Scientist: An arginine on a helix sits in the middle of this site, ringed by acidic and greasy side chains. It belongs to a viral minor tail protein, and the binder is an antibody Fv.

The target sequence: MALDVMFFENRLNKLAAYANSIGLRLRWMNEPMTLSLRVGIFELGSQEPLAEKTFEWGASSLDVERWVATVCKDYASWN

The starting binder: VH: QVQLQQPGAELVKPGASVKLSCKASGYTSTDAFMHWVKQRPGHGLEWIGEIFPDSGDTNYNEKIQKKATLTADKSSSTAFMQLSSLTSEDSAVYYCARDEIEEKDPVWGAGTTVTVSS VL: DILLTQSPAILSVSPGERVSFSCRASQSVDRLLHWYQQRTNGSPRLLIKYVSKSVSGIPSRFSGSGSGTDFTLSINSVESEDIANYYCQQDDSSPLTFGSGTKLEIK

Predicted structure:
């Protein structure tokens, strides 16, 4: 079963707000050709991701959210 | 500061079910993952799964036999794990751990020792 | 599953010695690798997060290093209170996994 995109996007927007508060930008894109979701975390002003990961549509939404939160916390712990 | 309260021990018979609790106190943020970890005597630590109490969404370790059902009651700040069809292999210490979305270190409970014995 | 292999299984050292714990991942976990201490009858205690970041309340004698697949926890001068099992843990990929563990003994 693919991720519940609508409910999931609301929670990703909450994480995006946290990312913005610490100088990061969260981006994500569904890739239907590979049945996947690409997620990237960027420093503000950078075109290269600080971190990037692809998740299959069958992955739990919590896998994505936890990964995003963990990367952001790693960054925050150094800055 | 958050603390997690778990009952110390549960004695249950084979084939029964048990519902373990993990109560968070000292802070009530809903933006946290609640994890459950099993440790059998003489074995390491095994991640069972996680729940996000705000949404009720769960994620289970797909590589082990599913014994657990995770739930949460936001009003009491308590997470639950029900273990079903218990056997002697389910005798273990079960920890809960709370990991907030924002920068804070995770907090662990003291664990509940489950003993499955006739 | 990302397998975290710790070696050796048992380290036996004298007080005051430097000791190192090895953790090897079956695939890259980037920097999402953490170290825990567990004393007998105790719950896991976070020592080092994100490979090398210190944790509040943890003695400065604990440090971490490594990247990708090979990671090390070090204690620069072992004390008797450090008798415990030590586990690495990754949260890069589901399922979350813990290493096989290394038991530290004091001679």
């Amino acid at each position: 079963m693919a991720l519940d995109v609508m409910f999931f996007e609301n929670r990703l927007n909450k994480l995006a707000a946290y990312a913005n508060s610490i100088g990061l930008r969260l981006r994500w894109m569904n890739e239907p050709m590979t049945l996947s979701l690409r997620v990237g975390i960027f420093e503000l002003g950078s075109q290269e991701p600080l971190a990037e990961k692809t998740f299959e549509w069958g992955a739990s939404s919590l896998d994505v959210e936890r990964w995003v939160a963990t990367v952001c916390k790693d960054y925050a712990s150094w800055n | 500061q958050v603390q997690l309260q778990q009952p110390g021990a549960e004695l249950v018979k084979p084939g029964a079910s048990v519902k373990l609790s993990c109560k968070a106190s000292g802070y009530t943020s809903t933006d946290a993952f609640m994890h459950w970890v099993k440790q059998r005597p003489g074995h390491g630590l095994e991640w069972i799964g996680e729940i996000f109490p705000d949404s009720g969404d769960t994620n289970y370790n797909e590589k082990i036999q599913k014994k657990a059902t995770l739930t949460a009651d936001k009003s009491s700040s308590t997470a639950f794990m029900q273990l079903s069809s218990l056997t002697s292999e389910d005798s273990a210490v079960y920890y809960c751990a709370r990991d907030e979305i924002e920068e804070k270190d995770p907090v662990w409970g003291a664990g509940t020792t489950v003993t499955v014995s006739s | 599953d990302i397998l975290l292999t710790q070696s050796p299984a048992i380290l036996s050292v004298s007080p005051g010695e430097r000791v190192s714990f090895s953790c090897r991942a079956s695939q890259s976990v980037d920097r999402l690798l953490h170290w825990y201490q567990q004393r007998t009858n105790g719950s896991p205690r976070l020592l080092i997060k994100y490979v090398s970041k210190s944790v509040s309340g943890i003695p400065s004698r604990f440090s971490g290093s490594g990247s990708g697949t090979d990671f090390t926890l070090s204690i620069n001068s072992v004390e008797s209170e450090d008798i415990a099992n030590y586990y690495c843990q990754q949260d890069d990929s589901s399922p979350l996994t813990f290493g096989s563990g290394t038991k530290l003994e004091i001679k």

Colleague: That is Arg66, numbering sequentially along each chain. Binder residues carry HC or LC, for heavy or light chain, and unmarked ones are the target's. Every structure and binding outcome here is computed, not measured.

Scientist: The parent is always the best design so far. True or false: phenylalanine in place of LC Tyr50 changes predicted binding very little.

Colleague: False; predicted binding improves, and this becomes the parent. Either ring lies against Thr70, Lys73 and Asp74, so the hydroxyl seems dispensable. LC Asp91 loses its hydrogen bond to Thr70, and the contacts don't explain the gain.

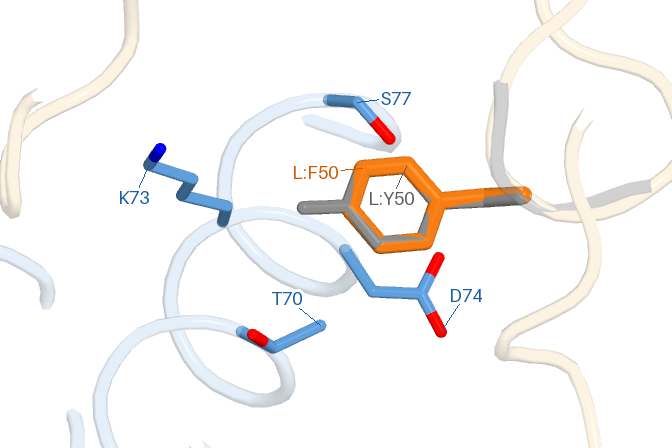
Phenylalanine in place of LC Tyr50, with the old side chain gray, the new one orange, and target Thr70, Lys73, Asp74 and Ser77 blue. These views use one predicted model apiece and draw its polar contacts as dashes; some don't hold up in repeat predictions, and the text doesn't count them.

Scientist: Is it an improvement to put tryptophan in place of HC Phe33, glutamine in place of HC His35 and phenylalanine in place of LC Leu96?

Colleague: No, it's predicted to be a long step backward. In the parent, HC Phe33 and LC Leu96 rest on Arg66, and HC His35 grazes it. The mutant has no reliable modelled position on the target. Larger rings may crowd the arginine, but no single mutation can be blamed.

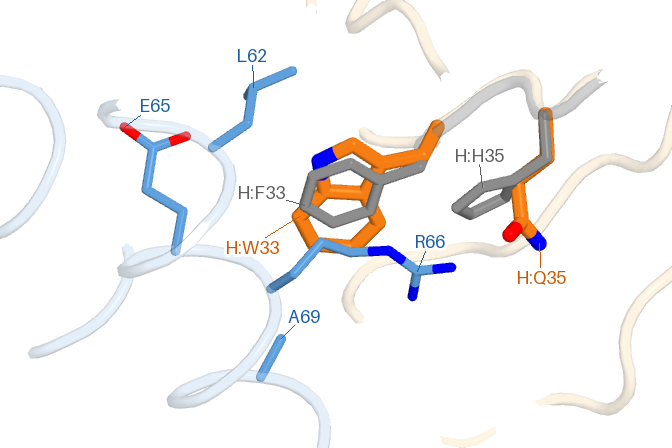
Tryptophan in place of HC Phe33 and glutamine in place of HC His35, with Leu62, Glu65, Arg66 and Ala69.

Scientist: What happens with alanine in place of HC Asp57, glutamate in place of HC Thr58 and threonine in place of HC Asp99?

Colleague: Predicted binding stays put, so the parent stands. HC Asp57 gives up a salt bridge to Arg11, and HC Asp99 one to Lys73, while HC position 58 stays peripheral. The alanine also removes a negative charge near Glu65, and HC Phe33 gains contact with Leu62, so losses and gains may cancel.

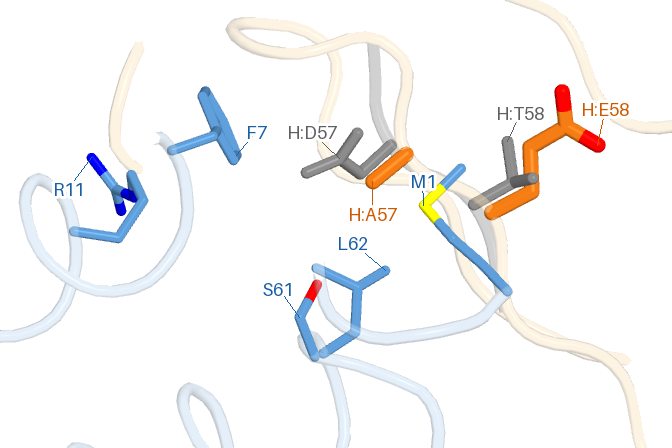
Alanine in place of HC Asp57 and glutamate in place of HC Thr58, with Phe7, Arg11, Ser61 and Leu62.

Scientist: Does a mutant with glutamine in place of HC Glu100, tyrosine in place of HC Lys104 and serine in place of LC Asp91 outperform the parent?

Colleague: No, it's predicted to underperform. HC position 100 keeps its backbone hydrogen bond to Lys73, the tyrosine loses the lysine's faint touch there, and LC position 91 still only brushes Arg66 and Thr70. These small changes leave the drop unexplained.

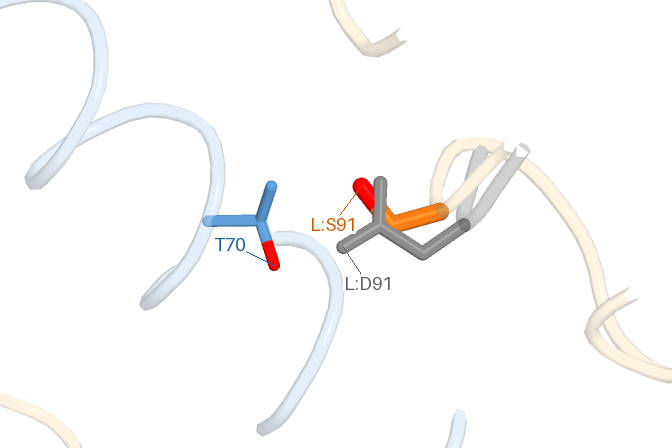
Serine in place of LC Asp91, with Thr70.

Scientist: Do lysines in place of both HC Glu103 and LC Asp91 reduce affinity?

Colleague: No, predicted affinity is about the same, and the parent stays. HC Lys103 keeps the contact with Ala76 and hydrogen-bonds to its backbone, while LC Lys91 remains at the fringe of Arg66 and Thr70. Neither acid had a salt bridge to lose, which may be why reversing the charges is tolerated.

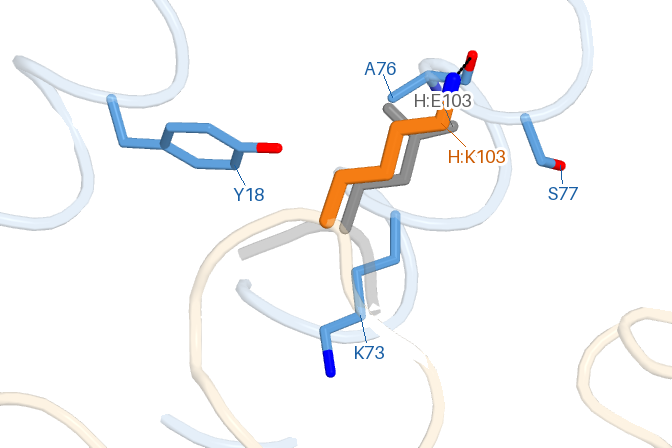
Lysine in place of HC Glu103, with Tyr18, Lys73, Ala76 and Ser77.

Scientist: True or false: glutamate in place of LC Leu96 makes little difference.

Colleague: False; predicted binding deteriorates sharply. The leucine lies against Arg66, and the glutamate forms a salt bridge with it instead. But HC Glu50 already pairs with that arginine in the starting design. A second acid probably pays heavily to shed its water, while giving up greasy contact.

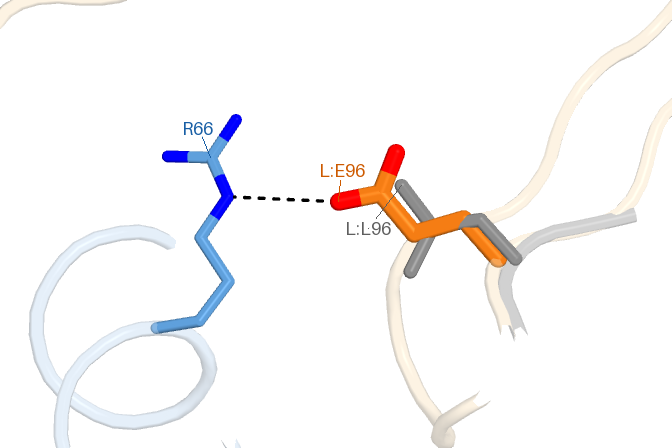
Glutamate in place of LC Leu96, with Arg66.

Scientist: Is serine in place of HC Phe52, with glutamine in place of LC Asp91, an improvement?

Colleague: Yes, a predicted improvement, and both carry forward. The serine keeps the ring's contact with Leu62 and adds a hydrogen bond to Arg11, whose salt bridge passes from HC Asp57 to HC Asp54. The glutamine, longer than aspartate, settles against Thr70 and hydrogen-bonds to it. Either mutation could be responsible.

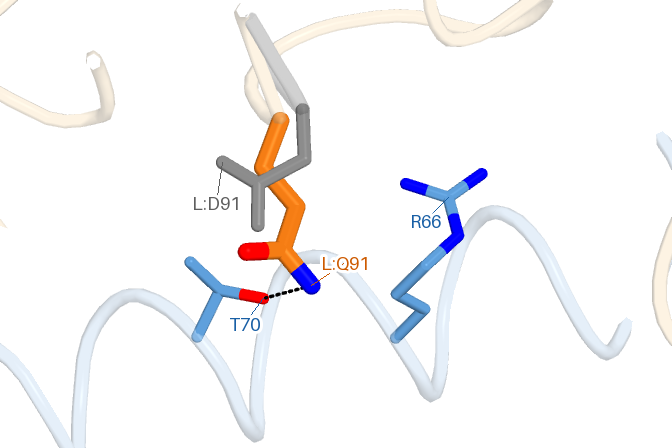
Glutamine in place of LC Asp91, with Arg66 and Thr70.

Scientist: What happens with tyrosine in place of HC Asp99 and asparagine in place of LC Ser94?

Colleague: Predicted binding falls steeply. The asparagine adds a hydrogen bond to Asp63, but the tyrosine forfeits the salt bridge to Lys73, and HC contacts with Leu62 and Phe7 slip. An earlier mutant lost that bridge without net harm, so added bulk at either position may matter more.

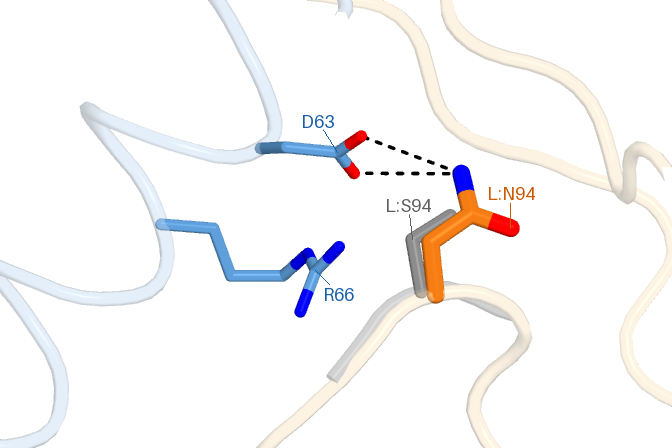
Asparagine in place of LC Ser94, with Asp63 and Arg66.

Scientist: Does the mutant with glutamine in place of HC Glu102 outperform the parent?

Colleague: No, they're predicted to perform alike, and the glutamate stays. Its contact with Tyr18 fades to a light touch, and Arg11 switches back to HC Asp57. The charge here appears to contribute little.

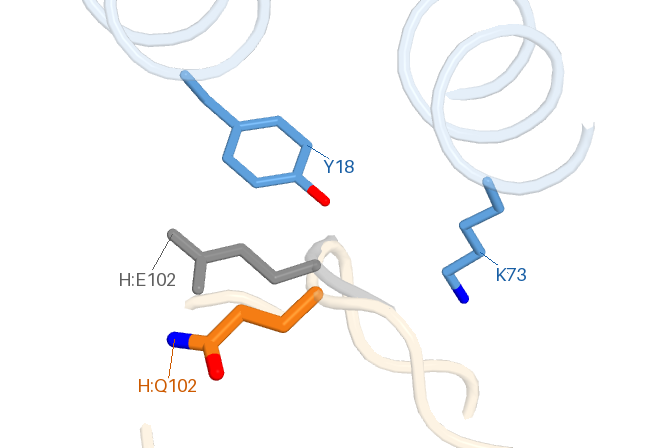
Glutamine in place of HC Glu102, with Tyr18 and Lys73.

Scientist: Does combining glutamine in place of HC Glu102 with aspartate in place of both HC Glu100 and LC Gln91 reduce affinity?

Colleague: Yes, it reduces predicted affinity. The HC positions keep their contacts with Lys73 and Tyr18, but LC Asp91 loses the glutamine's hydrogen bond and close fit to Thr70. That is the likeliest cause, though the shorter acid at HC position 100 could contribute.

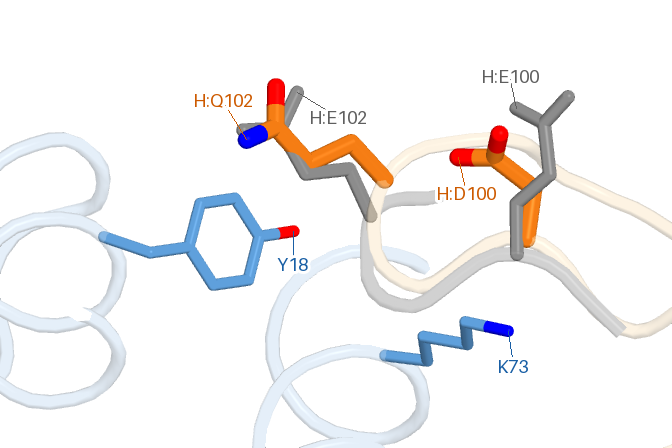
Glutamine in place of HC Glu102 and aspartate in place of HC Glu100, with Tyr18 and Lys73.

Scientist: True or false: little changes with glutamine in place of both HC Glu103 and LC Ser93, plus isoleucine in place of LC Leu96.

Colleague: False; predicted binding deteriorates. Contacts with Ala76 and Arg66 persist, but the serine's hydrogen bond to the target's Lys53 is gone. That loss, or isoleucine's different branching beside Arg66, could account for it.

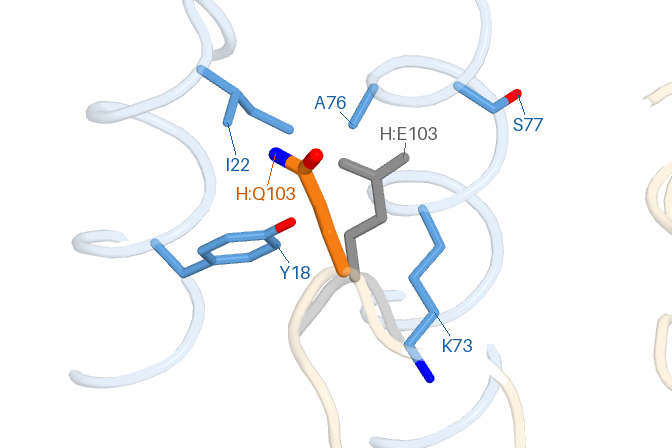
Glutamine in place of HC Glu103, with Tyr18, Lys73, Ala76 and Ser77.

Scientist: Is phenylalanine in place of LC Leu96 an improvement on its own?

Colleague: No, the prediction is far worse. The ring still lies on Arg66, and HC His35 gains a hydrogen bond there, but HC Glu50 no longer fits against the arginine and LC Gln91 loses its bond to Thr70. The larger side chain seems to disturb its neighbours.

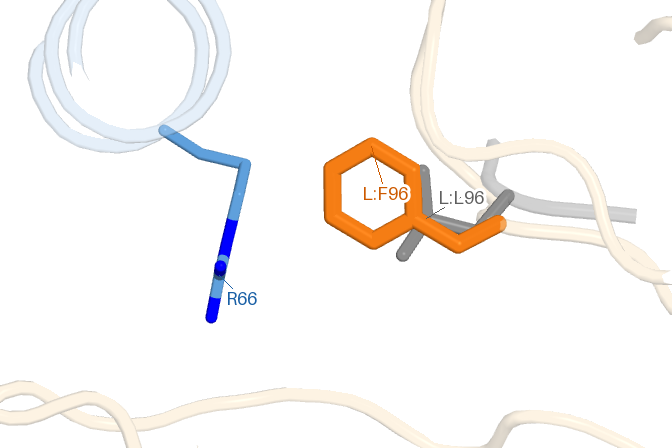
Phenylalanine in place of LC Leu96, with Arg66.

Scientist: What happens with tyrosine in place of HC Asp31, threonine in place of HC Asp57 and leucine in place of HC Glu103?

Colleague: Predicted binding goes up, and all three enter the parent. The tyrosine trades a salt bridge with Arg11 for close contact with Arg11 and Leu15, plus a hydrogen bond to Glu65. The threonine removes a like charge near Glu65, and the leucine exchanges contact with Ala76 for a backbone hydrogen bond to Lys73. A ring with a polar tip suits that mixed patch, but the credit can't be divided.

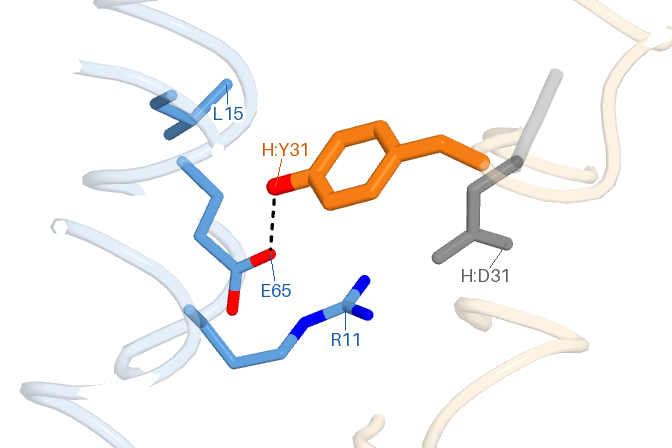
Tyrosine in place of HC Asp31, with Arg11, Leu15 and Glu65.

Scientist: Does the mutant with phenylalanine in place of LC Lys53 outperform the parent?

Colleague: No, they come out alike in the prediction, so the lysine stays. Both side chains lean on Ser77 and Trp78, suggesting that a lysine's carbon chain serves as well as a ring here.

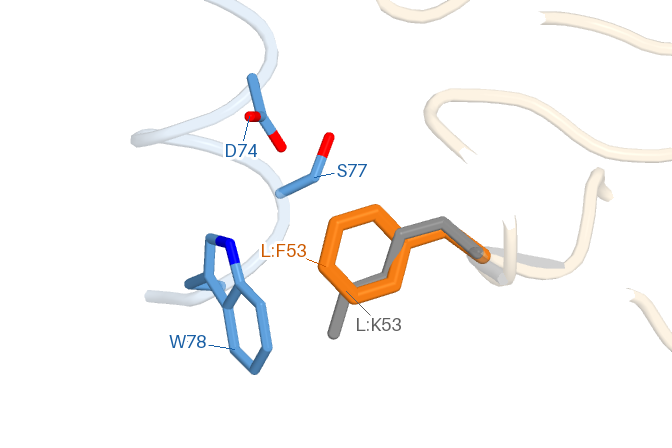
Phenylalanine in place of LC Lys53, with Asp74, Ser77 and Trp78.

Scientist: Do valine in place of HC Ile101 and aspartate in place of LC Phe50 reduce affinity?

Colleague: Yes, predicted affinity drops a long way. The valine still reaches Tyr18 and Ala69, but the aspartate abandons the ring's contacts with Lys73 and Asp74 and scarcely meets Thr70. LC Lys53 gains a salt bridge to Asp74, without rescuing the mutant. The missing ring is the stronger suspect.

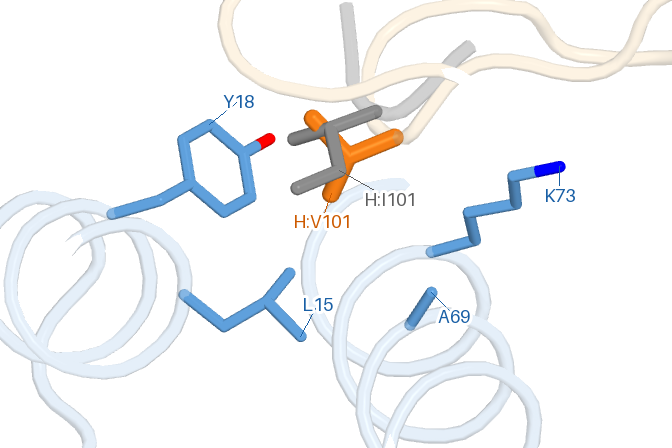
Valine in place of HC Ile101, with Leu15, Tyr18, Ala69 and Lys73.

Scientist: True or false: isoleucine in place of HC Thr58, with glycine in place of LC Phe50, changes little.

Colleague: False; predicted binding deteriorates badly. The glycine makes no lasting contact, LC Arg31 lets go of Asp74 and Trp78, and HC position 58 loses its backbone hydrogen bond to Ser60. Both mutants lacking the ring fare poorly, which points to it, although each carries another mutation.

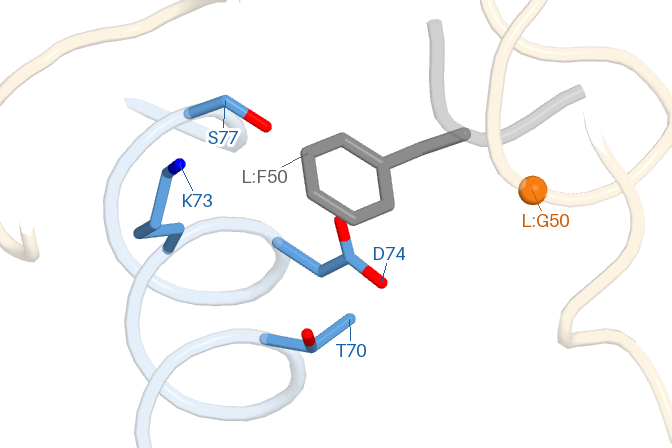
Glycine in place of LC Phe50, with Thr70, Lys73, Asp74 and Ser77.

Scientist: Which design comes out best overall?

Colleague: The one with HC Tyr31, HC Ser52, HC Thr57, HC Leu103, LC Phe50 and LC Gln91. It is predicted to bind far better than the start, with a confidently modelled interface.

Its sequence: VH: QVQLQQPGAELVKPGASVKLSCKASGYTSTYAFMHWVKQRPGHGLEWIGEISPDSGTTNYNEKIQKKATLTADKSSSTAFMQLSSLTSEDSAVYYCARDEIELKDPVWGAGTTVTVSS VL: DILLTQSPAILSVSPGERVSFSCRASQSVDRLLHWYQQRTNGSPRLLIKFVSKSVSGIPSRFSGSGSGTDFTLSINSVESEDIANYYCQQQDSSPLTFGSGTKLEIK

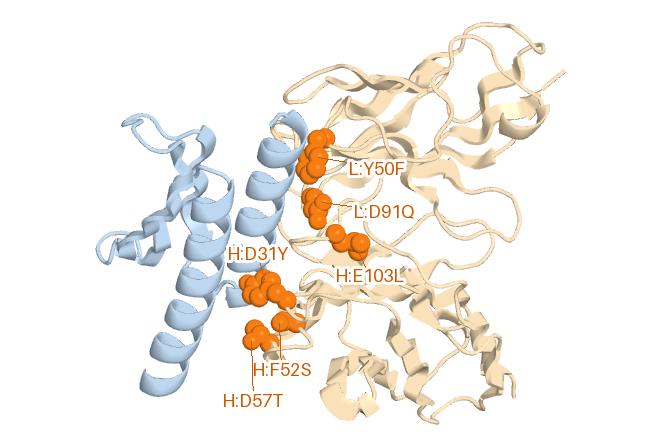
The whole final complex, with the target pale blue, the binder pale orange and the side chains that differ from the start as orange spheres.

Scientist: So what does this target want from a binder?

Colleague: The predictions favor enclosing Arg66 with HC Phe33, the acid HC Glu50 and the moderately sized, greasy LC Leu96. Further along that helix, they favor phenylalanine at LC position 50, covering Thr70, Lys73 and Asp74, and probably glutamine at LC position 91 to reach Thr70. Around Arg11, the favored combination has a tyrosine at HC position 31 and small, neutral polar residues at HC positions 52 and 57, though these arrive alongside other mutations. HC positions 102 and 103 and LC position 53 look more forgiving.

The predictions argue against an acid or a ring at LC position 96, and probably against removing the ring at LC position 50. A new salt bridge or hydrogen bond is a poor trade here when it disturbs the surrounding fit.